Reading a nanobody interface on a DinB-like protein

The nanobody studied here covers two stretches of a DinB-like domain-containing protein from Comamonadaceae. Each runs from a strand through a loop into another strand, and together they offer hydrophobic side chains, exposed backbone and a cluster of acidic residues. Every structure and outcome below is computed, and none has been tested by experiment.

Target sequence: MPDPQGGGGHHNARMTERATFGITALRYAGAHIVEAMMGLVDAAHARWDVLPAPTRVNEVVDHLVEGDTVITLFPDEDGGWAPGPEVKVDVLAEGVETLALAEESPGRRLHDLPRF

Starting nanobody: QVQLQESGGGLVQAGGSLRLSCAASGTTVGSNAMGWYRQAPGKQREWVAGIKRSGETNYADFVKGRFTISRDNAKNTVFLQMNSLKPEDTAVYYCNRWVQFGDDPDGPWGKGTQVTVSS

This is the structural model for those sequences.
Amino acid sequence: MPDPQGGGGHHNARMTERATFGITALRYAGAHIVEAMMGLVDAAHARWDVLPAPTRVNEVVDHLVEGDTVITLFPDEDGGWAPGPEVKVDVLAEGVETLALAEESPGRRLHDLPRF
Amino acid sequence: QVQLQESGGGLVQAGGSLRLSCAASGTTVGSNAMGWYRQAPGKQREWVAGIKRSGETNYADFVKGRFTISRDNAKNTVFLQMNSLKPEDTAVYYCNRWVQFGDDPDGPWGKGTQVTVSS
Repeated sequence: MPDPQGGGGHHNARMTERATFGITALRYAGAHIVEAMMGLVDAAHARWDVLPAPTRVNEVVDHLVEGDTVITLFPDEDGGWAPGPEVKVDVLAEGVETLALAEESPGRRLHDLPRF
Repeated sequence: QVQLQESGGGLVQAGGSLRLSCAASGTTVGSNAMGWYRQAPGKQREWVAGIKRSGETNYADFVKGRFTISRDNAKNTVFLQMNSLKPEDTAVYYCNRWVQFGDDPDGPWGKGTQVTVSS
């Protein structure tokens, strides 16, 4: 299919709104992440627009490939959740898509998220 | 028992500024994440700004860049500096505990302080 020939610099953005999602927990099968507890975060990254629900890893990957932002949320000392590093797609040697963090630090790695 | 006393509201022209105060008793401001909320006539109460125990702050998009939350732990008081006020900011303003990504508090609520912005 031929590439669209983009017009000027003011091509109407596709009207596709990019969303920010947040992951609060992961489910594993063996060593593999299979689901994430993921919700839609509000514009201020302080509240949920859609509460977290179990979401298959391939659906999380689809959001990332389509340009949505996915962040982690870690429990904080105030009894709530604090935004953490962004999630990115990673590819295992066998070509399986999985999740990784764009930035890691002690206590804020992907496997430091609660399990469900 | 927790008591919250909001003050500093008033009538201002659009573009003006106000500084709200929230004096707390029966709880320690510096030991809780605290927030400001507002309720306009005919609307539900909505979160405006929050400050974590760490001092980290967050703001609803509709006030970002115009409002600043702060606190004075020695006075057990939370503040909301409101700049570049718009008629849409007209509401009763309340302070309370805040839990990021948590439920809004059920109470107790103070009486609030009225902010009215004339065009």

Numbering is sequential along each chain, not by an antibody scheme. The covered surface spans target residues V41 to W48 and L73 to P83, with the acids D76, E77 and D78 around the second loop. All edits are to the binder, where the edited positions 30 to 33 lie in CDR1, 52 to 59 in CDR2 and 99 to 104 in CDR3. Each mutant is built on the current lead and compared with it, beginning with the starting nanobody.

The first mutant is R53E/F101I. R53 forms a salt bridge with target D78 and a hydrogen bond to the backbone of target E77. F101 nestles among the target's V41, H45, A46, R47, W48, L73 and W81, and pairs its backbone with that of A46. The modelled interaction gets much weaker, and no reliable pose emerges. Glutamate would bring negative charge to an acidic loop, and isoleucine lacks the broad face of a ring, so either edit could be responsible.

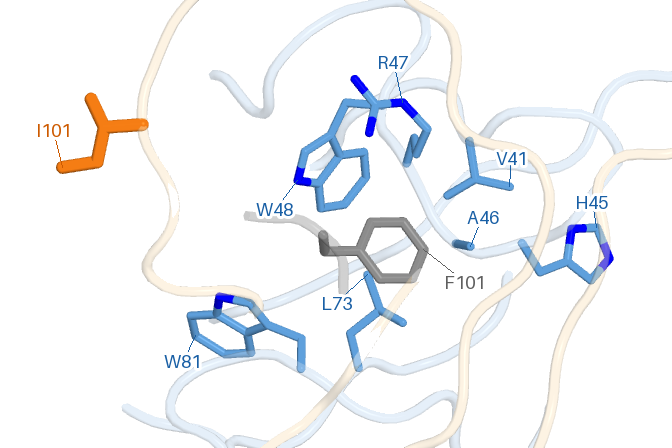
F101I laid onto the lead's pose near target W48, L73 and W81, with the old side chain gray, the new one orange and target residues blue. Dashes in these pictures mark polar contacts in a single prediction; a bond that most other predictions lack is treated as absent in the text.

R53H/F101Y/D104G alters the same two contacts along with D104, which has a salt bridge to target R47. This mutant is far less likely to bind, by the model, and cannot be placed with confidence. Tyrosine keeps the ring, but both salt bridges are probably forfeited, and glycine may loosen CDR3.

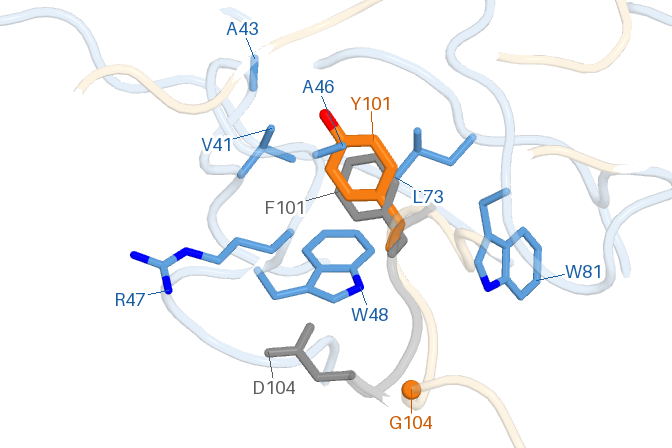
F101Y and D104G near target R47, W48 and W81.

In Y59V/V99L/D104P, Y59 only grazes target A44, V99 brushes target D78, G79 and G80, and D104 again gives up its charge. The modelled interface deteriorates sharply, leaving the pose uncertain. Proline restricts the backbone and could reshape CDR3, although the other edits cannot be cleared.

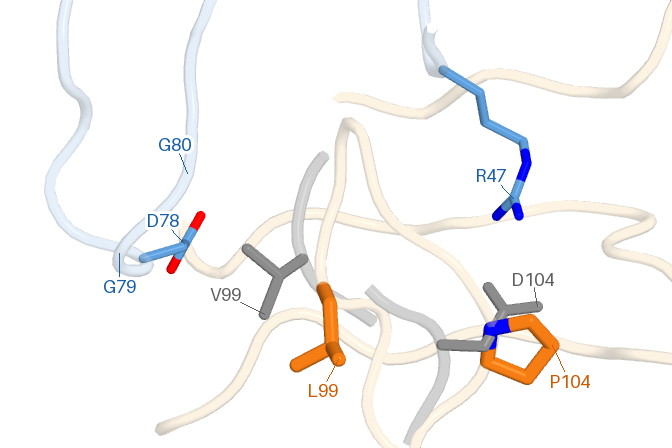
V99L and D104P laid onto the lead's pose near target R47 and D78 to G80.

R53Q/F101R replaces the arginine at target D78 and the ring beside target W48 and W81. It comes out far behind in the prediction, without a dependable pose. Arginine at 101 would push a charge into a largely hydrophobic pocket next to the target's own R47, a plausible cost on top of any from glutamine.

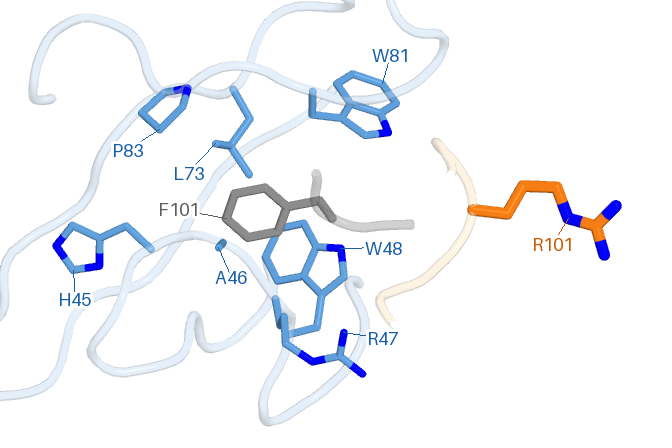
F101R laid onto the lead's pose near target R47, W48 and W81.

R53E/N58H/Y59H combines the charge reversal facing target D78 with edits to N58, which skims target A44 to A46, and Y59, which skims A44. The modelled interaction is much weaker and the placement unclear. Since F101 is intact, the trouble lies in CDR2, with repulsion between E53 and the target's acids a natural suspect.

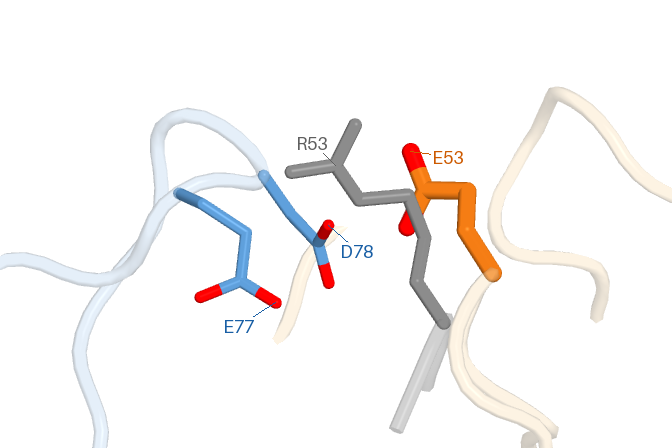
R53E beside target E77 and D78.

F101Y/D104M changes the pocket ring and the partner of target R47. The mutant comes out about level in the prediction, and the lead stays. Y101 keeps most of the packing and the backbone pairing with target A46. It loses target H45 but reaches P83 and gains a backbone hydrogen bond with W48. M104 makes no lasting contact. Tyrosine evidently fits and the salt bridge can be spared here, though a gain and a loss may be cancelling.

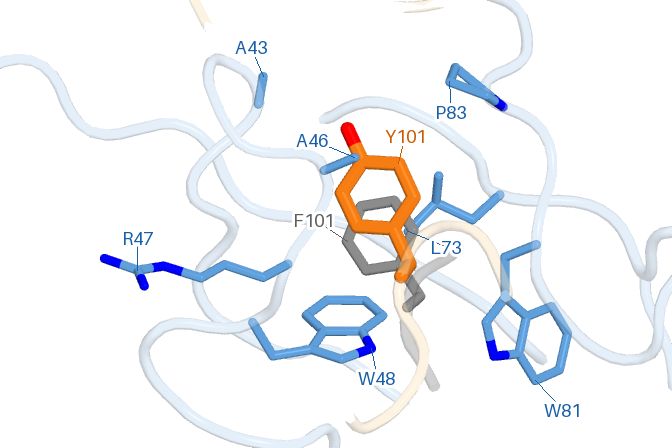
F101Y among target A46, W48, W81 and P83.

V99I/F101S edits the valine that brushes target D78 to G80 and the ring in the pocket. By the model, binding becomes far less likely, and no convincing pose is found. Isoleucine adds just one carbon, whereas serine would leave the pocket mostly empty, making it the likelier cause.

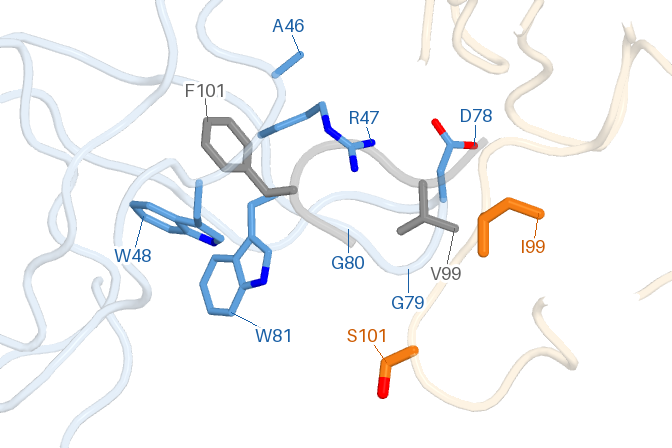
F101S and V99I laid onto the lead's pose near target W48, G79 and W81.

N58L/F101Y pairs the ring edit with replacement of the asparagine that lightly touches target A44 to A46. The modelled interface improves, and both edits pass into the current lead. Y101 again reaches target P83 and hydrogen-bonds with W48, while L58 has no steady contact. Tyrosine's added interactions may pay off now that D104 is retained, but an indirect effect of leucine is also possible.

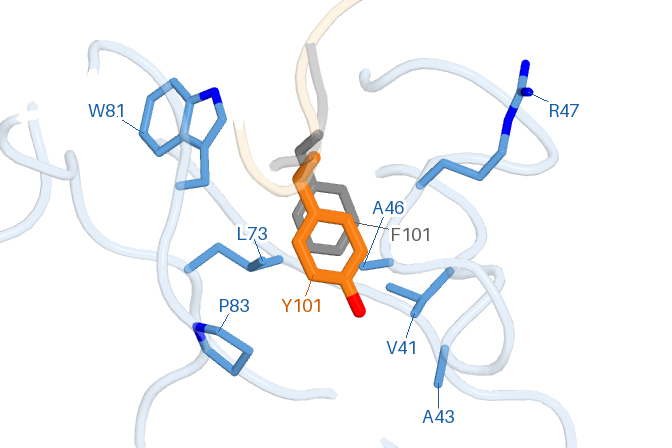
F101Y among target V41, L73, W81 and P83.

Q100R/Y101H changes neighbours in CDR3: Q100 pairs its backbone with target W81, and Y101 fills the pocket. This mutant falls far behind in the prediction and has no trustworthy pose. Histidine is smaller and more polar than tyrosine, so being aromatic may not suffice. Arginine could also disturb the backbone pairing.

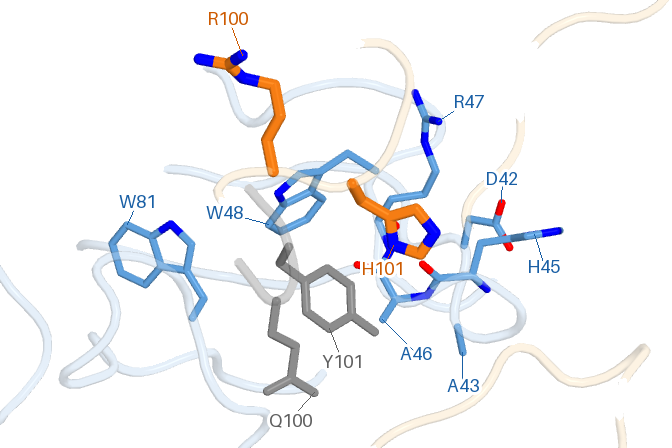
Y101H and Q100R laid onto the lead's pose near target A46, W48 and W81.

R53K/Y101M swaps the arginine that grips target E77 and D78, and the pocket tyrosine, for broadly similar residues. The modelled interaction gets much weaker. K53 keeps the salt bridge to D78 but loses the hydrogen bonds and packing. M101 occupies the pocket without the contact to target P83 or the hydrogen bond to W48. The binder also shifts, parting its A33 from target D78 and its D61 from target A44. Charge and hydrophobicity alone seem insufficient to hold the original seating.

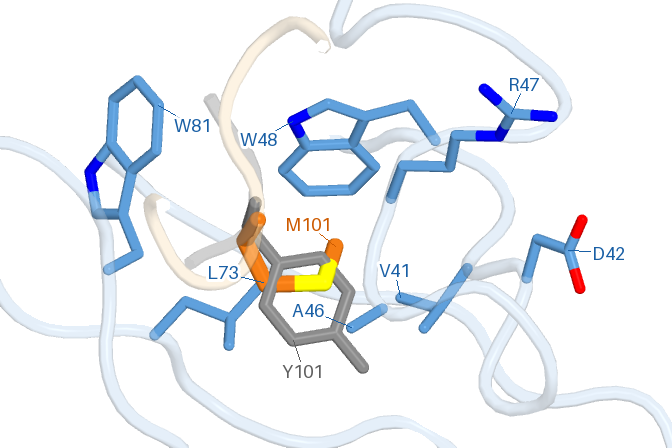
Y101M among target V41, W48, L73 and W81.

R53S/V99R removes the arginine salt-bridged to target D78 and replaces the valine resting on target G79. The mutant is more likely to bind, by the model, and becomes the current lead. S53 hydrogen-bonds with target E77 and D78, while R99 still lies against G79 and adds a hydrogen bond to the backbone of D78. Position 53 therefore need not be charged. Perhaps serine suits the loop at close range while R99 keeps positive charge nearby, but the two edits are not tested separately.

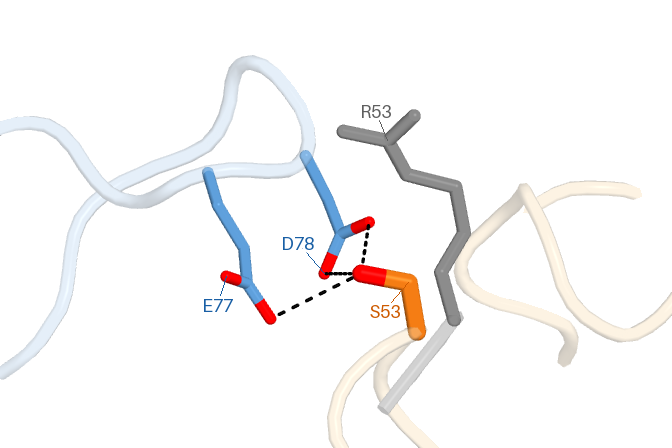
R53S beside target E77 and D78.

In A33E/Y59I, A33 sits against target D78 and Y59 has no steady contact. The modelled interface deteriorates badly, and the binder finds no secure placement. Glutamate would crowd D78 with a like charge. Still, every mutant that replaces Y59 fares poorly, so that tyrosine may help support the nanobody itself.

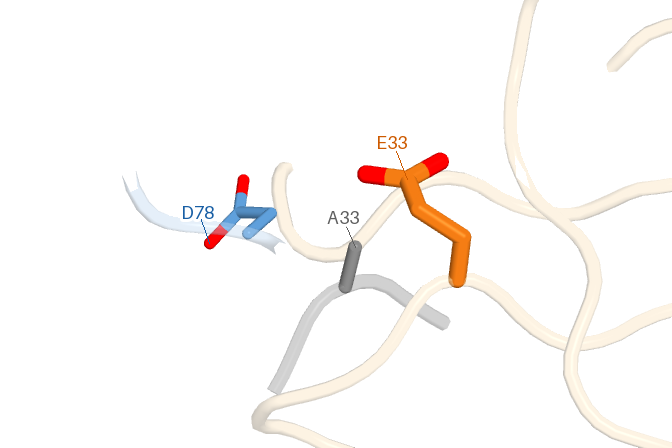
A33E beside target D78.

S53Y/R99I replaces the serine bonded to target E77 and D78 and the arginine lying along D78 and G79. The result is a much weaker modelled interaction. Y53 retains only a backbone hydrogen bond with D78, I99 hardly reaches the loop, and binder Q100 stops packing against target W81. The loss of polar contacts around the acidic loop is a likely explanation.

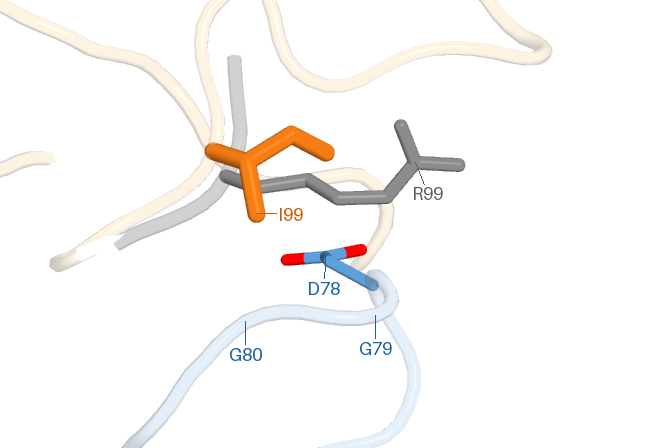
R99I beside target D78, G79 and G80.

S53R/Y101L returns arginine to the position facing target E77 and D78 and replaces the pocket tyrosine. It comes out far behind in the prediction, with no settled pose. Leucine probably fills the pocket less well than a flat ring. Arginine served at 53 earlier, but it may be less welcome now that R99 approaches the same loop.

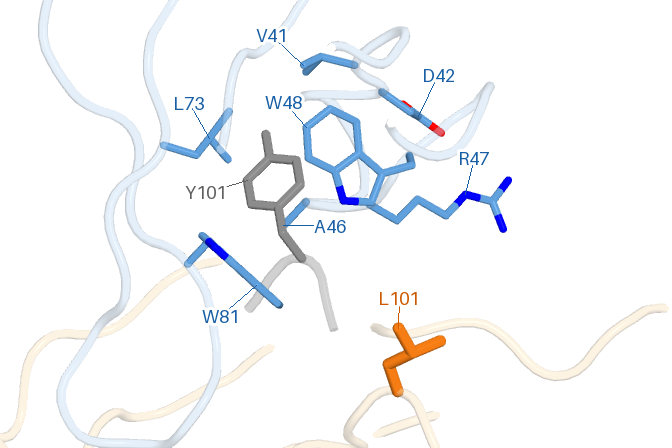
Y101L laid onto the lead's pose near target W48, L73 and W81.

K52H/S54Y alters K52, which forms a salt bridge with target D76, and S54, which just reaches target E77. The model makes this mutant far less likely to bind and cannot position it reliably. Histidine is shorter than lysine and mostly neutral, so the bridge probably breaks, and tyrosine may crowd the loop.

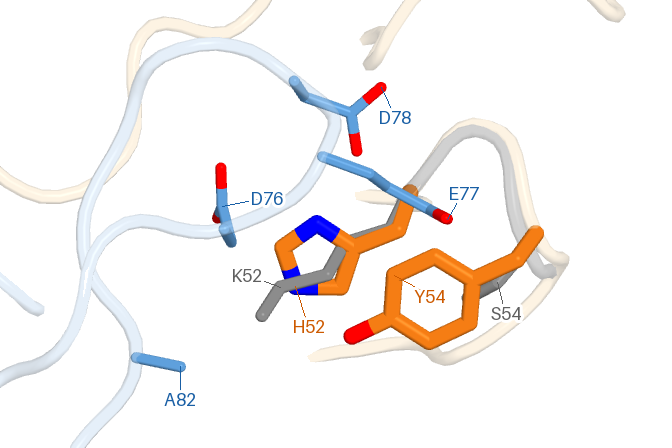
K52H and S54Y laid onto the lead's pose near target D76, E77 and D78.

G30S/S31T/L58V edits G30 and L58, neither in steady contact with the target, and S31, which grazes target D78. The modelled interaction gets stronger, and all three edits are kept. T31 still only grazes D78, and S30 and V58 make no lasting contact, so the contacts do not explain the gain.

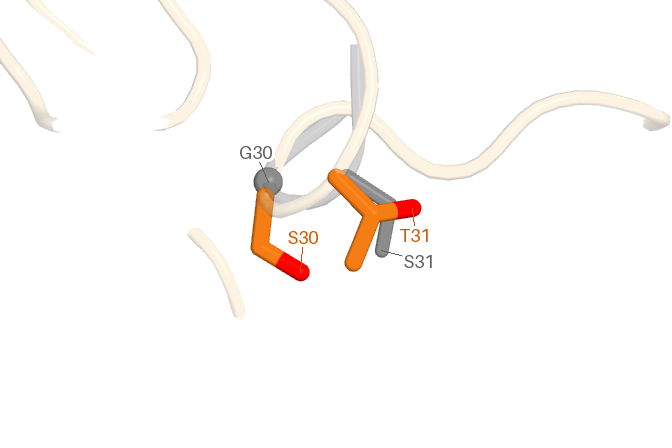
S31T and G30S, with no target residue close enough to be drawn.

This mutant is the best design overall. It differs from the start by G30S/S31T/R53S/N58V/V99R/F101Y and comes out far ahead of it in the prediction, with a confidently modelled interface.

Final nanobody: QVQLQESGGGLVQAGGSLRLSCAASGTTVSTNAMGWYRQAPGKQREWVAGIKSSGETVYADFVKGRFTISRDNAKNTVFLQMNSLKPEDTAVYYCNRWRQYGDDPDGPWGKGTQVTVSS

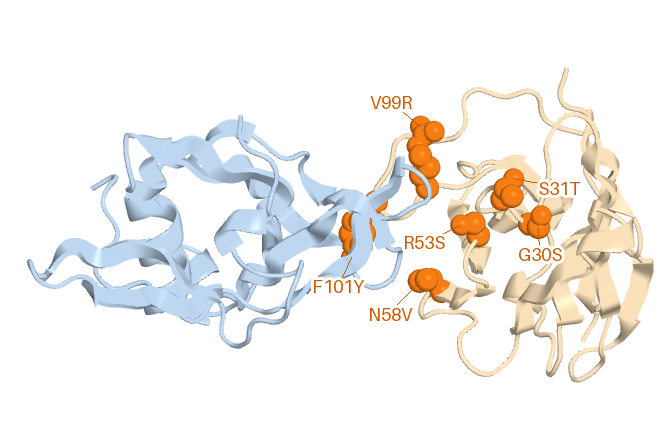
The final complex, with the target pale blue, the binder pale orange and side chains that differ from the start as orange spheres.

The predictions favor a large aromatic residue at binder position 101, in the pocket formed by the target's V41, A46, R47, W48, L73, W81 and P83. Tyrosine appears in every improved design, and phenylalanine also fits. Backbone pairing of binder 101 with target A46, and of binder Q100 with target W81, holds this part of CDR3 in place. Nearby, the binder's framework residues W47, D61 and F62 cover target A44 to A46.

At the acidic loop, the predictions favor positive charge and hydrogen bonding: binder K52 opposite target D76, S53 together with R99 around target D78 and G79, and a small A33 against D78. They argue against acids at 33 or 53, against smaller, aliphatic or charged residues at 101, and more tentatively against replacing Y59. Because every mutant carries several edits, these preferences are inferred from combinations and are not the proven effects of single residues.